The target is an inositol monophosphatase family protein from Streptomyces.

Target sequence: MDGALAGTGQAQPGHDPELAKRMGSAFAAMTNSTLYVRVSVPVTHQLAQVAAGRMDLHWQFDNVRSHAAGVLLVQEAGGVVTDIEGKPWELAGESYLAAAPGVHAAALEVLSAWAVG

Starting binder sequence: GRREIFEEAVDMLEELFPRLSKRLSKSRLRELFELFLKDFFREFEDDPDYEDAARALRRLIRQLR

Backbone model:
């Protein structure tokens, strides 16, 4: 993973300090495990970058339903999308990890280790 | 700028089109790209330059049959 290009969107945690802490912990863990982490919008653009192979992984703790088309684009391009616990992606989910197939398992381990915290 | 983000989105969809058309019919692929574009521009709908860029991208997607 140390050569991977990672991205996440700017999420509004809804004044939830525990969600904000979780977001910061995930960012720190990814920064330690990847070449760089990009925090940017639009999130839909990052999903296209993963699908096209220009970004290796993208994760989000919110707004799962709003990105169904981008998730499908990644899946149809051969990428893997789950929630951050590795369960199949669902519209009602609270998180997702979209990644290249060779990177997804390692990225999931990074996110899962910090998500337990 | 933002025009560069829109141009990159177009480039990525053009790059993906031949790969995805091996798996999806042309009508299904256009539907997916149109839904993707709708989500993409919803994130930028406050930008005064979005309407011109959105029209350009929609025209391109229709032409990528």
């Amino acid at each position: 993973m140390d050569g991977a290009l990672a991205g996440t969107g700017q999420a509004q945690p809804g004044h939830d300090p525990e969600l904000a802490k979780r977001m910061g912990s995930a960012f720190a863990a990814m920064t330690n495990s990847t070449l760089y982490v990009r925090v940017s919008v639009p999130v839909t653009h990052q999903l296209a970058q993963v699908a096209a192979g220009r970004m290796d992984l993208h994760w989000q703790f919110d707004n799962v339903r709003s990105h169904a088309a981008g998730v499908l684009l990644v899946q149809e391009a051969g990428g893997v999308v789950t929630d951050i616990e590795g369960k199949p992606w669902e519209l009602a989910g609270e998180s997702y990890l979209a990644a290249a197939p060779g990177v997804h398992a390692a990225a999931l381990e990074v996110l899962s280790a910090w998500a337990v915290g | 700028g933002r025009r560069e983000i829109f141009e990159e989105a177009v480039d990525m969809l053009e790059e993906l089109f031949p790969r995805l058309s091996k798996r999806l019919s042309k009508s299904r692929l256009r539907e997916l790209f149109e839904l993707f574009l709708k989500d993409f521009f919803r994130e930028f709908e406050d930008d005064p330059d979005y309407e011109d860029a959105a029209r350009a991208l929609r025209r391109l997607i229709r032409q990528l049959r």

All structures and binding effects described here were computed, not measured.

## Mutant 1

The first swaps were R23→Q + L24→Y + E43→D. Binder R23, on helix 1, had formed a salt bridge and a backbone hydrogen bond with target E76, which loop residue L24 also touched. Binder E43, on helix 2, had hydrogen-bonded to target V43 and T44.

Versus the starting design, this mutant was predicted to bind far worse. It could not be placed reliably on the target. The shorter aspartate may have fallen short of its partners, though the other swaps could have contributed.

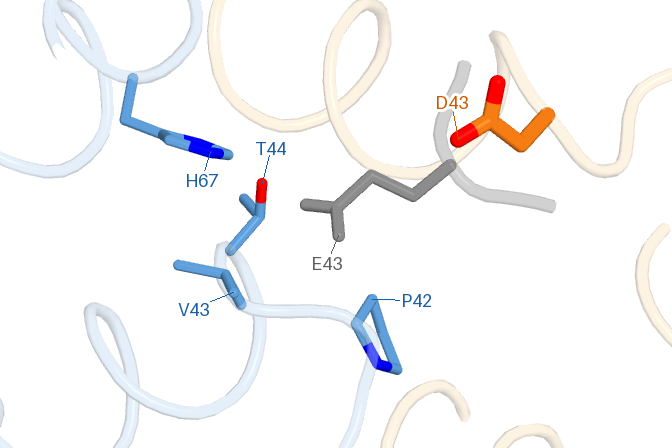
Binder E43→D overlaid on the starting pose, with the old side chain gray, the new one orange, and target P42, V43, T44 and H67 blue. Here and below, any dashes link polar atoms that lie close in one sampled model; some don't hold up in repeat predictions, and the text doesn't count them.

## Mutant 2

Next came E8→M + R28→Y + F36→W + F44→K. Binder E8 had made polar contacts with target H45, Q49 and R54. On helix 2, R28 had no lasting partner, F36 lay against target T44, A48 and L73, and F44 against target P42.

This variant lost much of its predicted affinity, and its position was uncertain. Lost polar bonds, crowding by tryptophan or a charge beside the proline could each have been responsible.

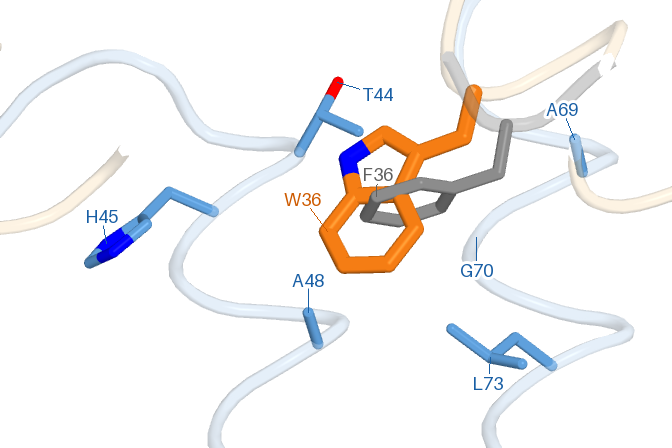
Binder F36→W overlaid on the earlier pose, near target T44, A48 and L73.

## Mutant 3

In M12→F + L16→Y + R23→N + F40→I, binder M12 and L16 had covered a patch including target A48, A51 and A52. Binder R23 had held target E76, and F40 had met target P42, T44 and H45.

Modelled recognition of the target was far poorer, with no dependable arrangement of the complex. Two aromatic rings may have been too bulky for helix 1 to approach the alanines closely.

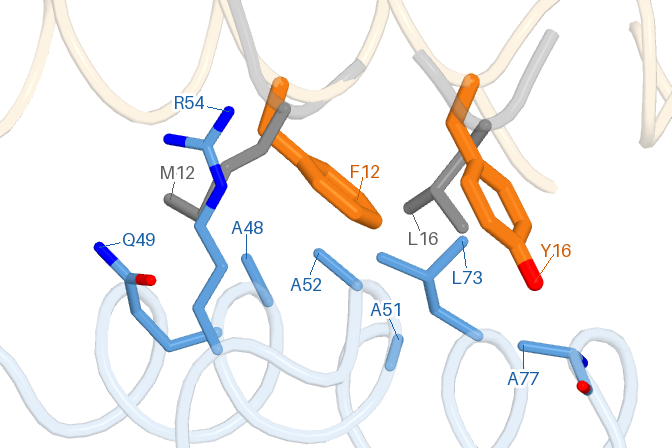
Binder M12→F + L16→Y near target A48, A51, A52 and L73.

## Mutant 4

The swaps were I5→V + E8→D + D39→E. On helix 1, I5 had rested on target P42 and H45, while E8 engaged target H45, Q49 and R54. On helix 2, D39 had only grazed target T44 and S66 through A69.

The computed effect on binding was favorable, and this became the running best. Binder E39 now hydrogen-bonded to the backbone of target A68, A69 and G70. Its extra methylene probably brought the carboxylate within reach of amide groups near a helix start, a good site for negative charge, although this swap was never tested alone. Binder V5 retained both partners, and D8 kept target H45 and R54 but lost Q49.

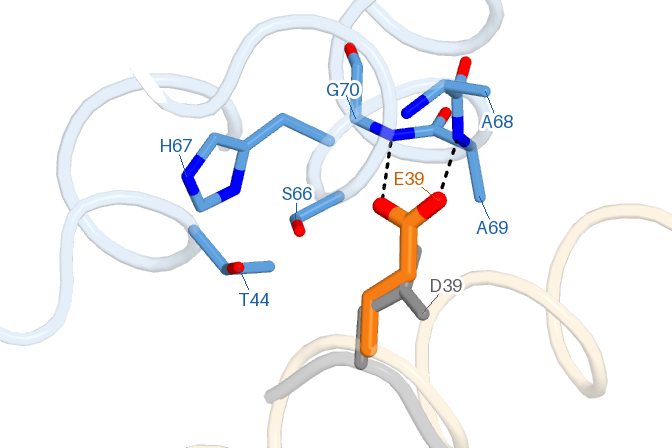
Binder D39→E beside target S66, H67, A68, A69 and G70.

## Mutant 5

This mutant carried A9→N + F40→H + E43→F. Binder A9 had brushed target H45, F40 had leaned on target T44, and E43 had bonded to the backbone of target V43.

Versus the running best, it was expected to bind far worse. No trustworthy contacts emerged, but a phenylalanine side chain cannot accept glutamate's hydrogen bond, which offered one explanation.

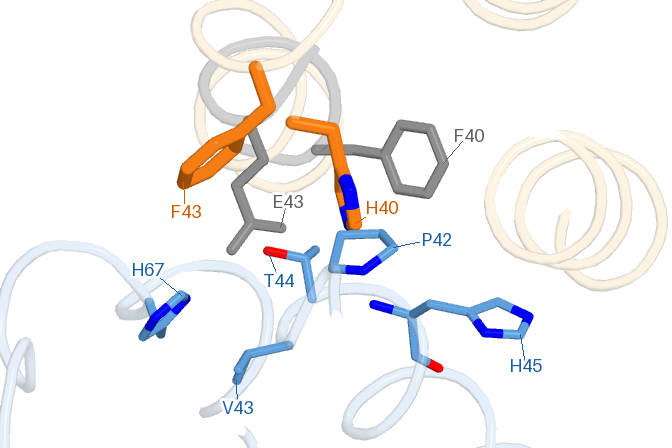
Binder F40→H + E43→F overlaid on the earlier pose, near target P42, V43, T44 and H45.

## Mutant 6

The next set was L16→E + R19→K + F36→Y. Binder L16 had contacted target A51, A52 and L73, R19 the backbone of target A77, and F36 target T44, A48 and L73.

The variant suffered a large loss of predicted affinity and had no well-defined placement. Burying a carboxylate or a hydroxyl against this mostly nonpolar surface would probably have been costly.

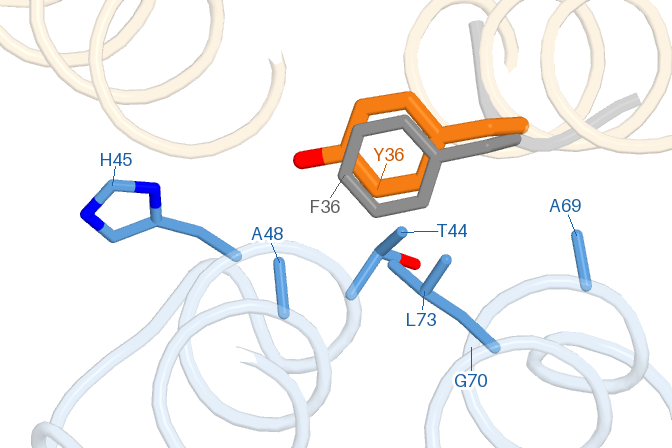
Binder F36→Y near target T44, A48, G70 and L73.

## Mutant 7

Here the swaps were E15→K + L24→V + F33→Y + F40→A. Binder E15 had formed a salt bridge with target R54. Binder L24 and F40 had touched target E76 and T44 respectively, and F33 had skimmed target L73.

Predicted recognition was poorer. Binder K15 had no stable partner, while the other three positions kept theirs. Elsewhere, binder L13 replaced L16 against target L73, R19 moved to the backbone of target A51, and L35 met target A69. Turning a salt bridge into a pair of like charges was a plausible cause, as was the reduced bulk at binder position 40.

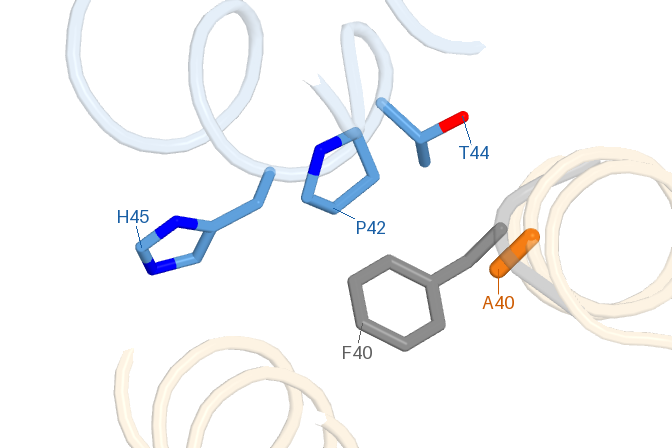
Binder F40→A beside target P42, T44 and H45.

## Mutant 8

In L16→D + L20→F + F33→M + E39→V, binder L16 had covered target A51, A52 and L73, and L20 target E76 and A77. Binder F33 had lightly touched target L73, and E39 had bonded to the target backbone at A68 through G70.

The modelled effect was strongly unfavorable, leaving the binding geometry unresolved. Valine could not make glutamate's hydrogen bonds, and an acid again replaced binder L16, so either may have mattered.

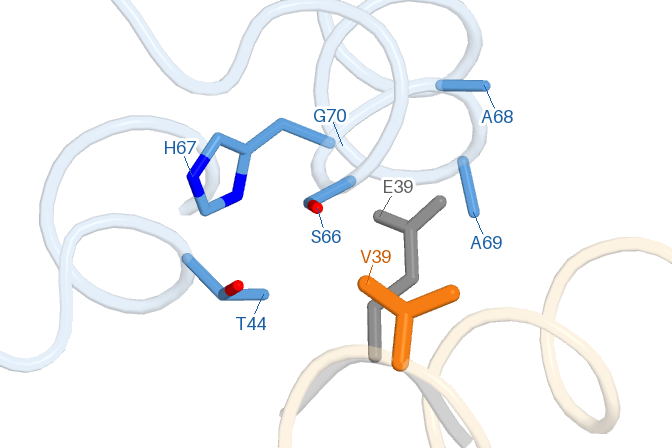
Binder E39→V overlaid on the earlier pose, near target A68, A69 and G70.

## Mutant 9

The swaps were R23→L + L35→V + E43→L. Binder R23 had paired with target E76, L35 had grazed target A69, and E43 had touched target P42 and bonded to V43.

Versus the running best, binding was computed to be far worse, and the new contacts could not be assigned. Both leucines removed hydrogen-bonding groups, possibly leaving target backbone atoms without partners.

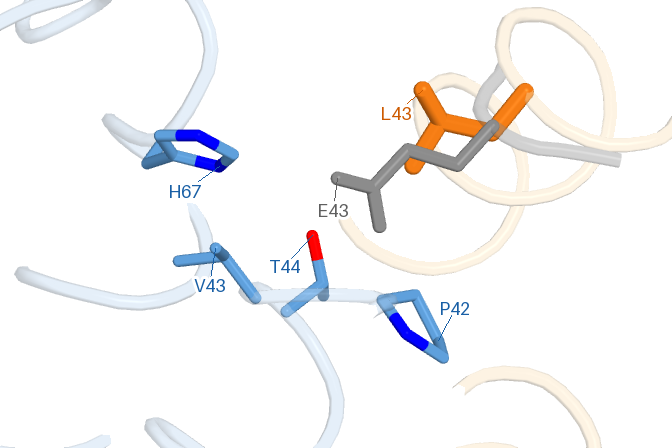
Binder E43→L overlaid on the earlier pose, near target P42, V43 and T44.

## Mutant 10

Next was L24→A + L35→F + E39→T + F40→Y. Binder L24 had met target E76, L35 had brushed target A69, E39 had held the target backbone at A68 through G70, and F40 had rested on target T44.

This variant's expected affinity fell sharply, and no reliable complex emerged. Threonine was probably too short to replace glutamate, and the larger side chains nearby may have added crowding.

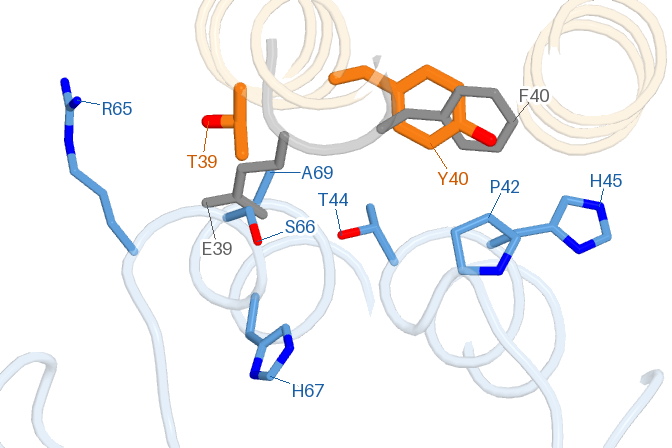
Binder E39→T + F40→Y near target T44, S66, H67 and A69.

## Mutant 11

All of L32→Y + F33→L + F36→Q lay on helix 2. Binder L32 had contacted target L72 and L73, F33 had just reached target L73, and F36 had spanned target T44, A48 and L73.

Computed recognition was far poorer, and the binder's placement remained uncertain. The swaps likely disrupted the hydrophobic cluster around target L73, where polar groups would shed water with little compensation.

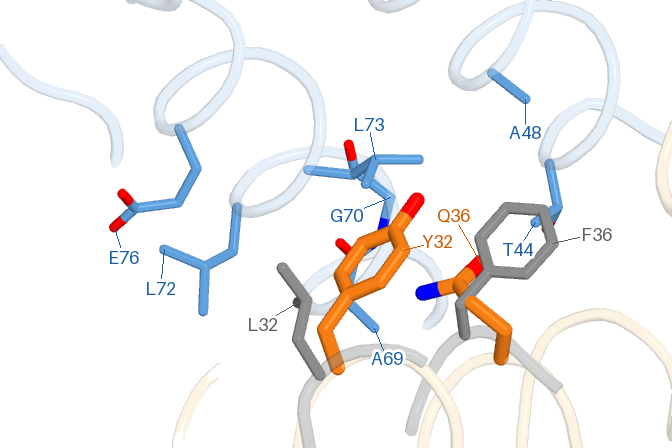
Binder L32→Y + F36→Q overlaid on the earlier pose, near target T44, A48, L72 and L73.

## Mutant 12

In D11→S + L20→N + E43→D, binder D11 had no regular partner, L20 had lain against target E76 and A77, and E43 had engaged target P42 and V43.

The predicted effect was strongly unfavorable, with no clear bound arrangement. The result echoed mutant 1 and suggested that length mattered at binder position 43, but losing the nonpolar L20 was a competing explanation.

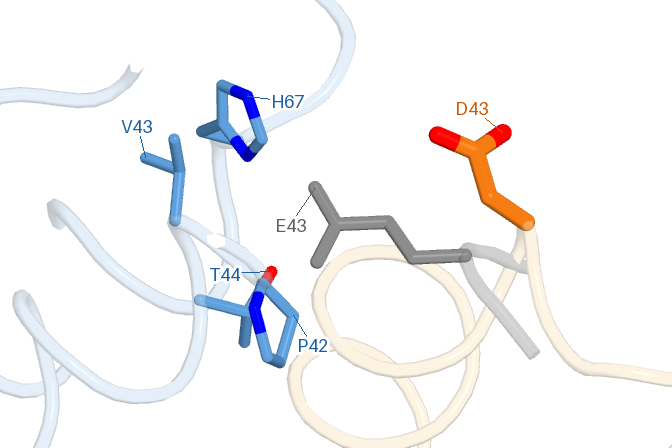
Binder E43→D overlaid on the earlier pose, beside target P42, V43, T44 and H67.

## Mutant 13

The swaps were A9→I + M12→L + L24→M. Binder A9 had skimmed target H45, M12 had covered target A48, Q49, A52 and R54, and L24 had touched target E76.

Versus the running best, this mutant was predicted to bind better, and all three swaps were carried forward. Binder I9 now sat against target H45, L12 kept the earlier partners except target A52, and M24 stayed on target E76. Binder D8 and F33 gained packing against target H45 and L73 respectively, and R19 switched its backbone bond from target A77 to A52. Fuller coverage of the histidine may have helped, though no swap was isolated.

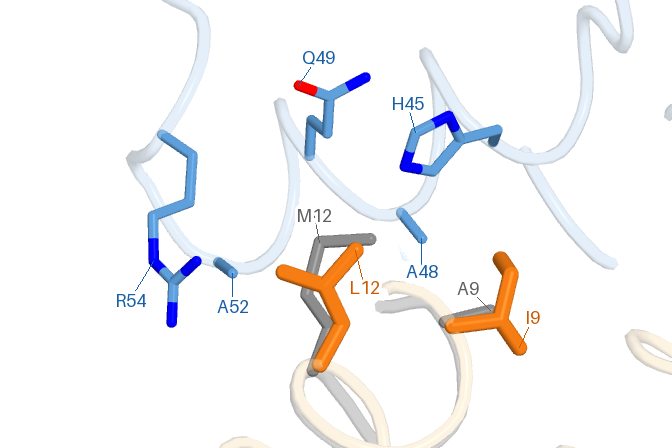
Binder A9→I + M12→L near target H45, A48, Q49 and R54.

## Mutant 14

This mutant combined D8→Q + R23→K + F36→A. Binder D8 had bonded to target H45, R23 had only a glancing contact around target E76, and F36 had nestled among target T44, A48, G70 and L73.

The variant lost a great deal of modelled affinity. Binder Q8 kept target H45 and K23 bonded to the backbone of target E76, but A36 scarcely reached target T44 and A69. Binder E43 also lost a hydrogen bond to target T44. The gap left by the phenyl ring was the likeliest cause.

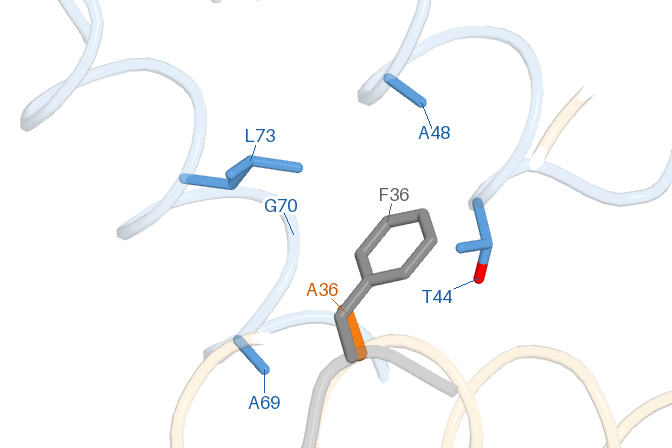
Binder F36→A among target T44, A48, A69, G70 and L73.

## Mutant 15

In E4→P + F41→L + F44→I + I61→L, only binder F44 had a steady partner, target P42. Binder E4, F41 and I61 lay on helices 1, 2 and 3 respectively.

Predicted recognition was far better, making this the running best. Binder I44 stayed on target P42, and the other new residues made no lasting contact. Binder Y50, in a loop, now also met target P42, and F36 reached target A69. These modest additions did not fully explain so large a gain, which may have involved repacking within the binder.

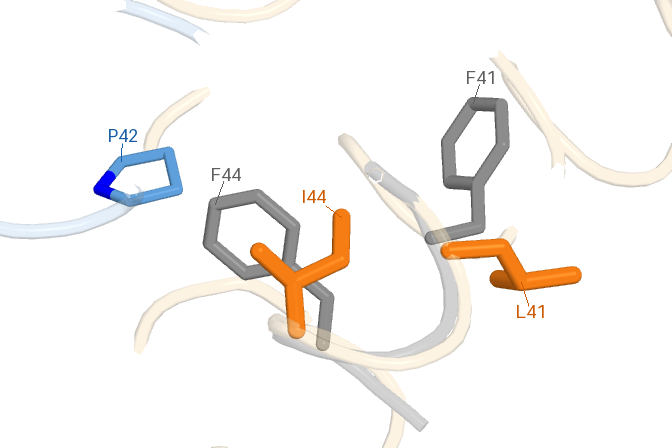
Binder F41→L + F44→I with target P42.

## Mutant 16

The swaps were G1→S + R23→T + S27→G. Binder R23 had bonded to the backbone of target E76, whereas the terminal G1 and helix 2 residue S27 had no persistent partners.

The computed effect was roughly neutral, and the running best was retained. None of the new residues held a target contact, suggesting that the bond from binder R23 was dispensable here.

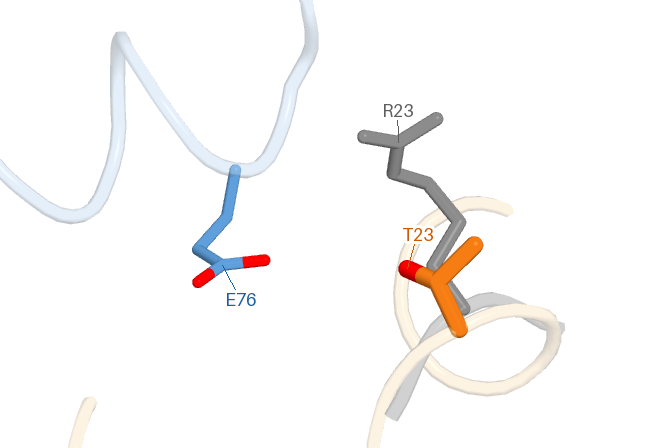
Binder R23→T with target E76.

## The overall best

Mutant 15 was the overall best, predicted to bind far better than the start and with a confidently modelled interface. It carried E4→P + I5→V + E8→D + A9→I + M12→L + L24→M + D39→E + F41→L + F44→I + I61→L.

Final binder sequence: GRRPVFEDIVDLLEELFPRLSKRMSKSRLRELFELFLKEFLREIEDDPDYEDAARALRRLLRQLR

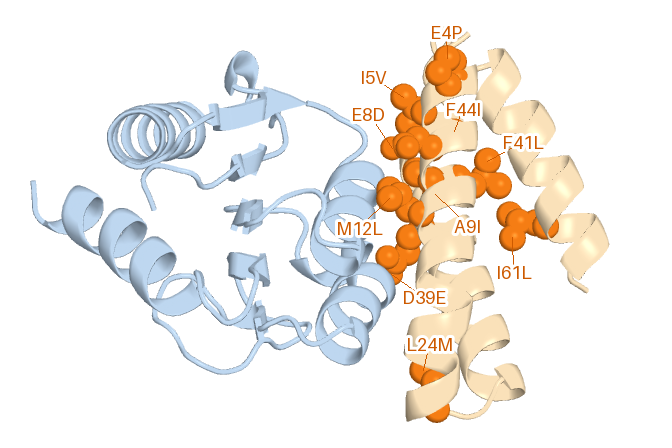
The final complex, with the target pale blue, the binder pale orange and side chains that differ from the start as orange spheres.

## What this target wants

The predictions favored a nonpolar binder face, with L12, L16, L20, L32, F33 and F36 covering target A48, A51, A52, L72, L73 and A77. Every mutant that replaced binder F36 fared far worse, whether the substitute was larger, smaller or more polar. Aliphatic residues at binder positions 5, 9 and 44 suited the patch around target P42 and H45.

Around that face, the predictions favored acids with enough reach: binder E39 for the target backbone at A68 through G70, E43 for target V43 and T44, and E15 for target R54. Binder position 23 appeared more tolerant.

Because swaps always came in groups, these preferences remain inferences. The predictions argued against acids at binder position 16, paired aromatics at 12 and 16, positive charge at 15, loss of phenylalanine at 36, and shorter or nonpolar side chains at 39 and 43.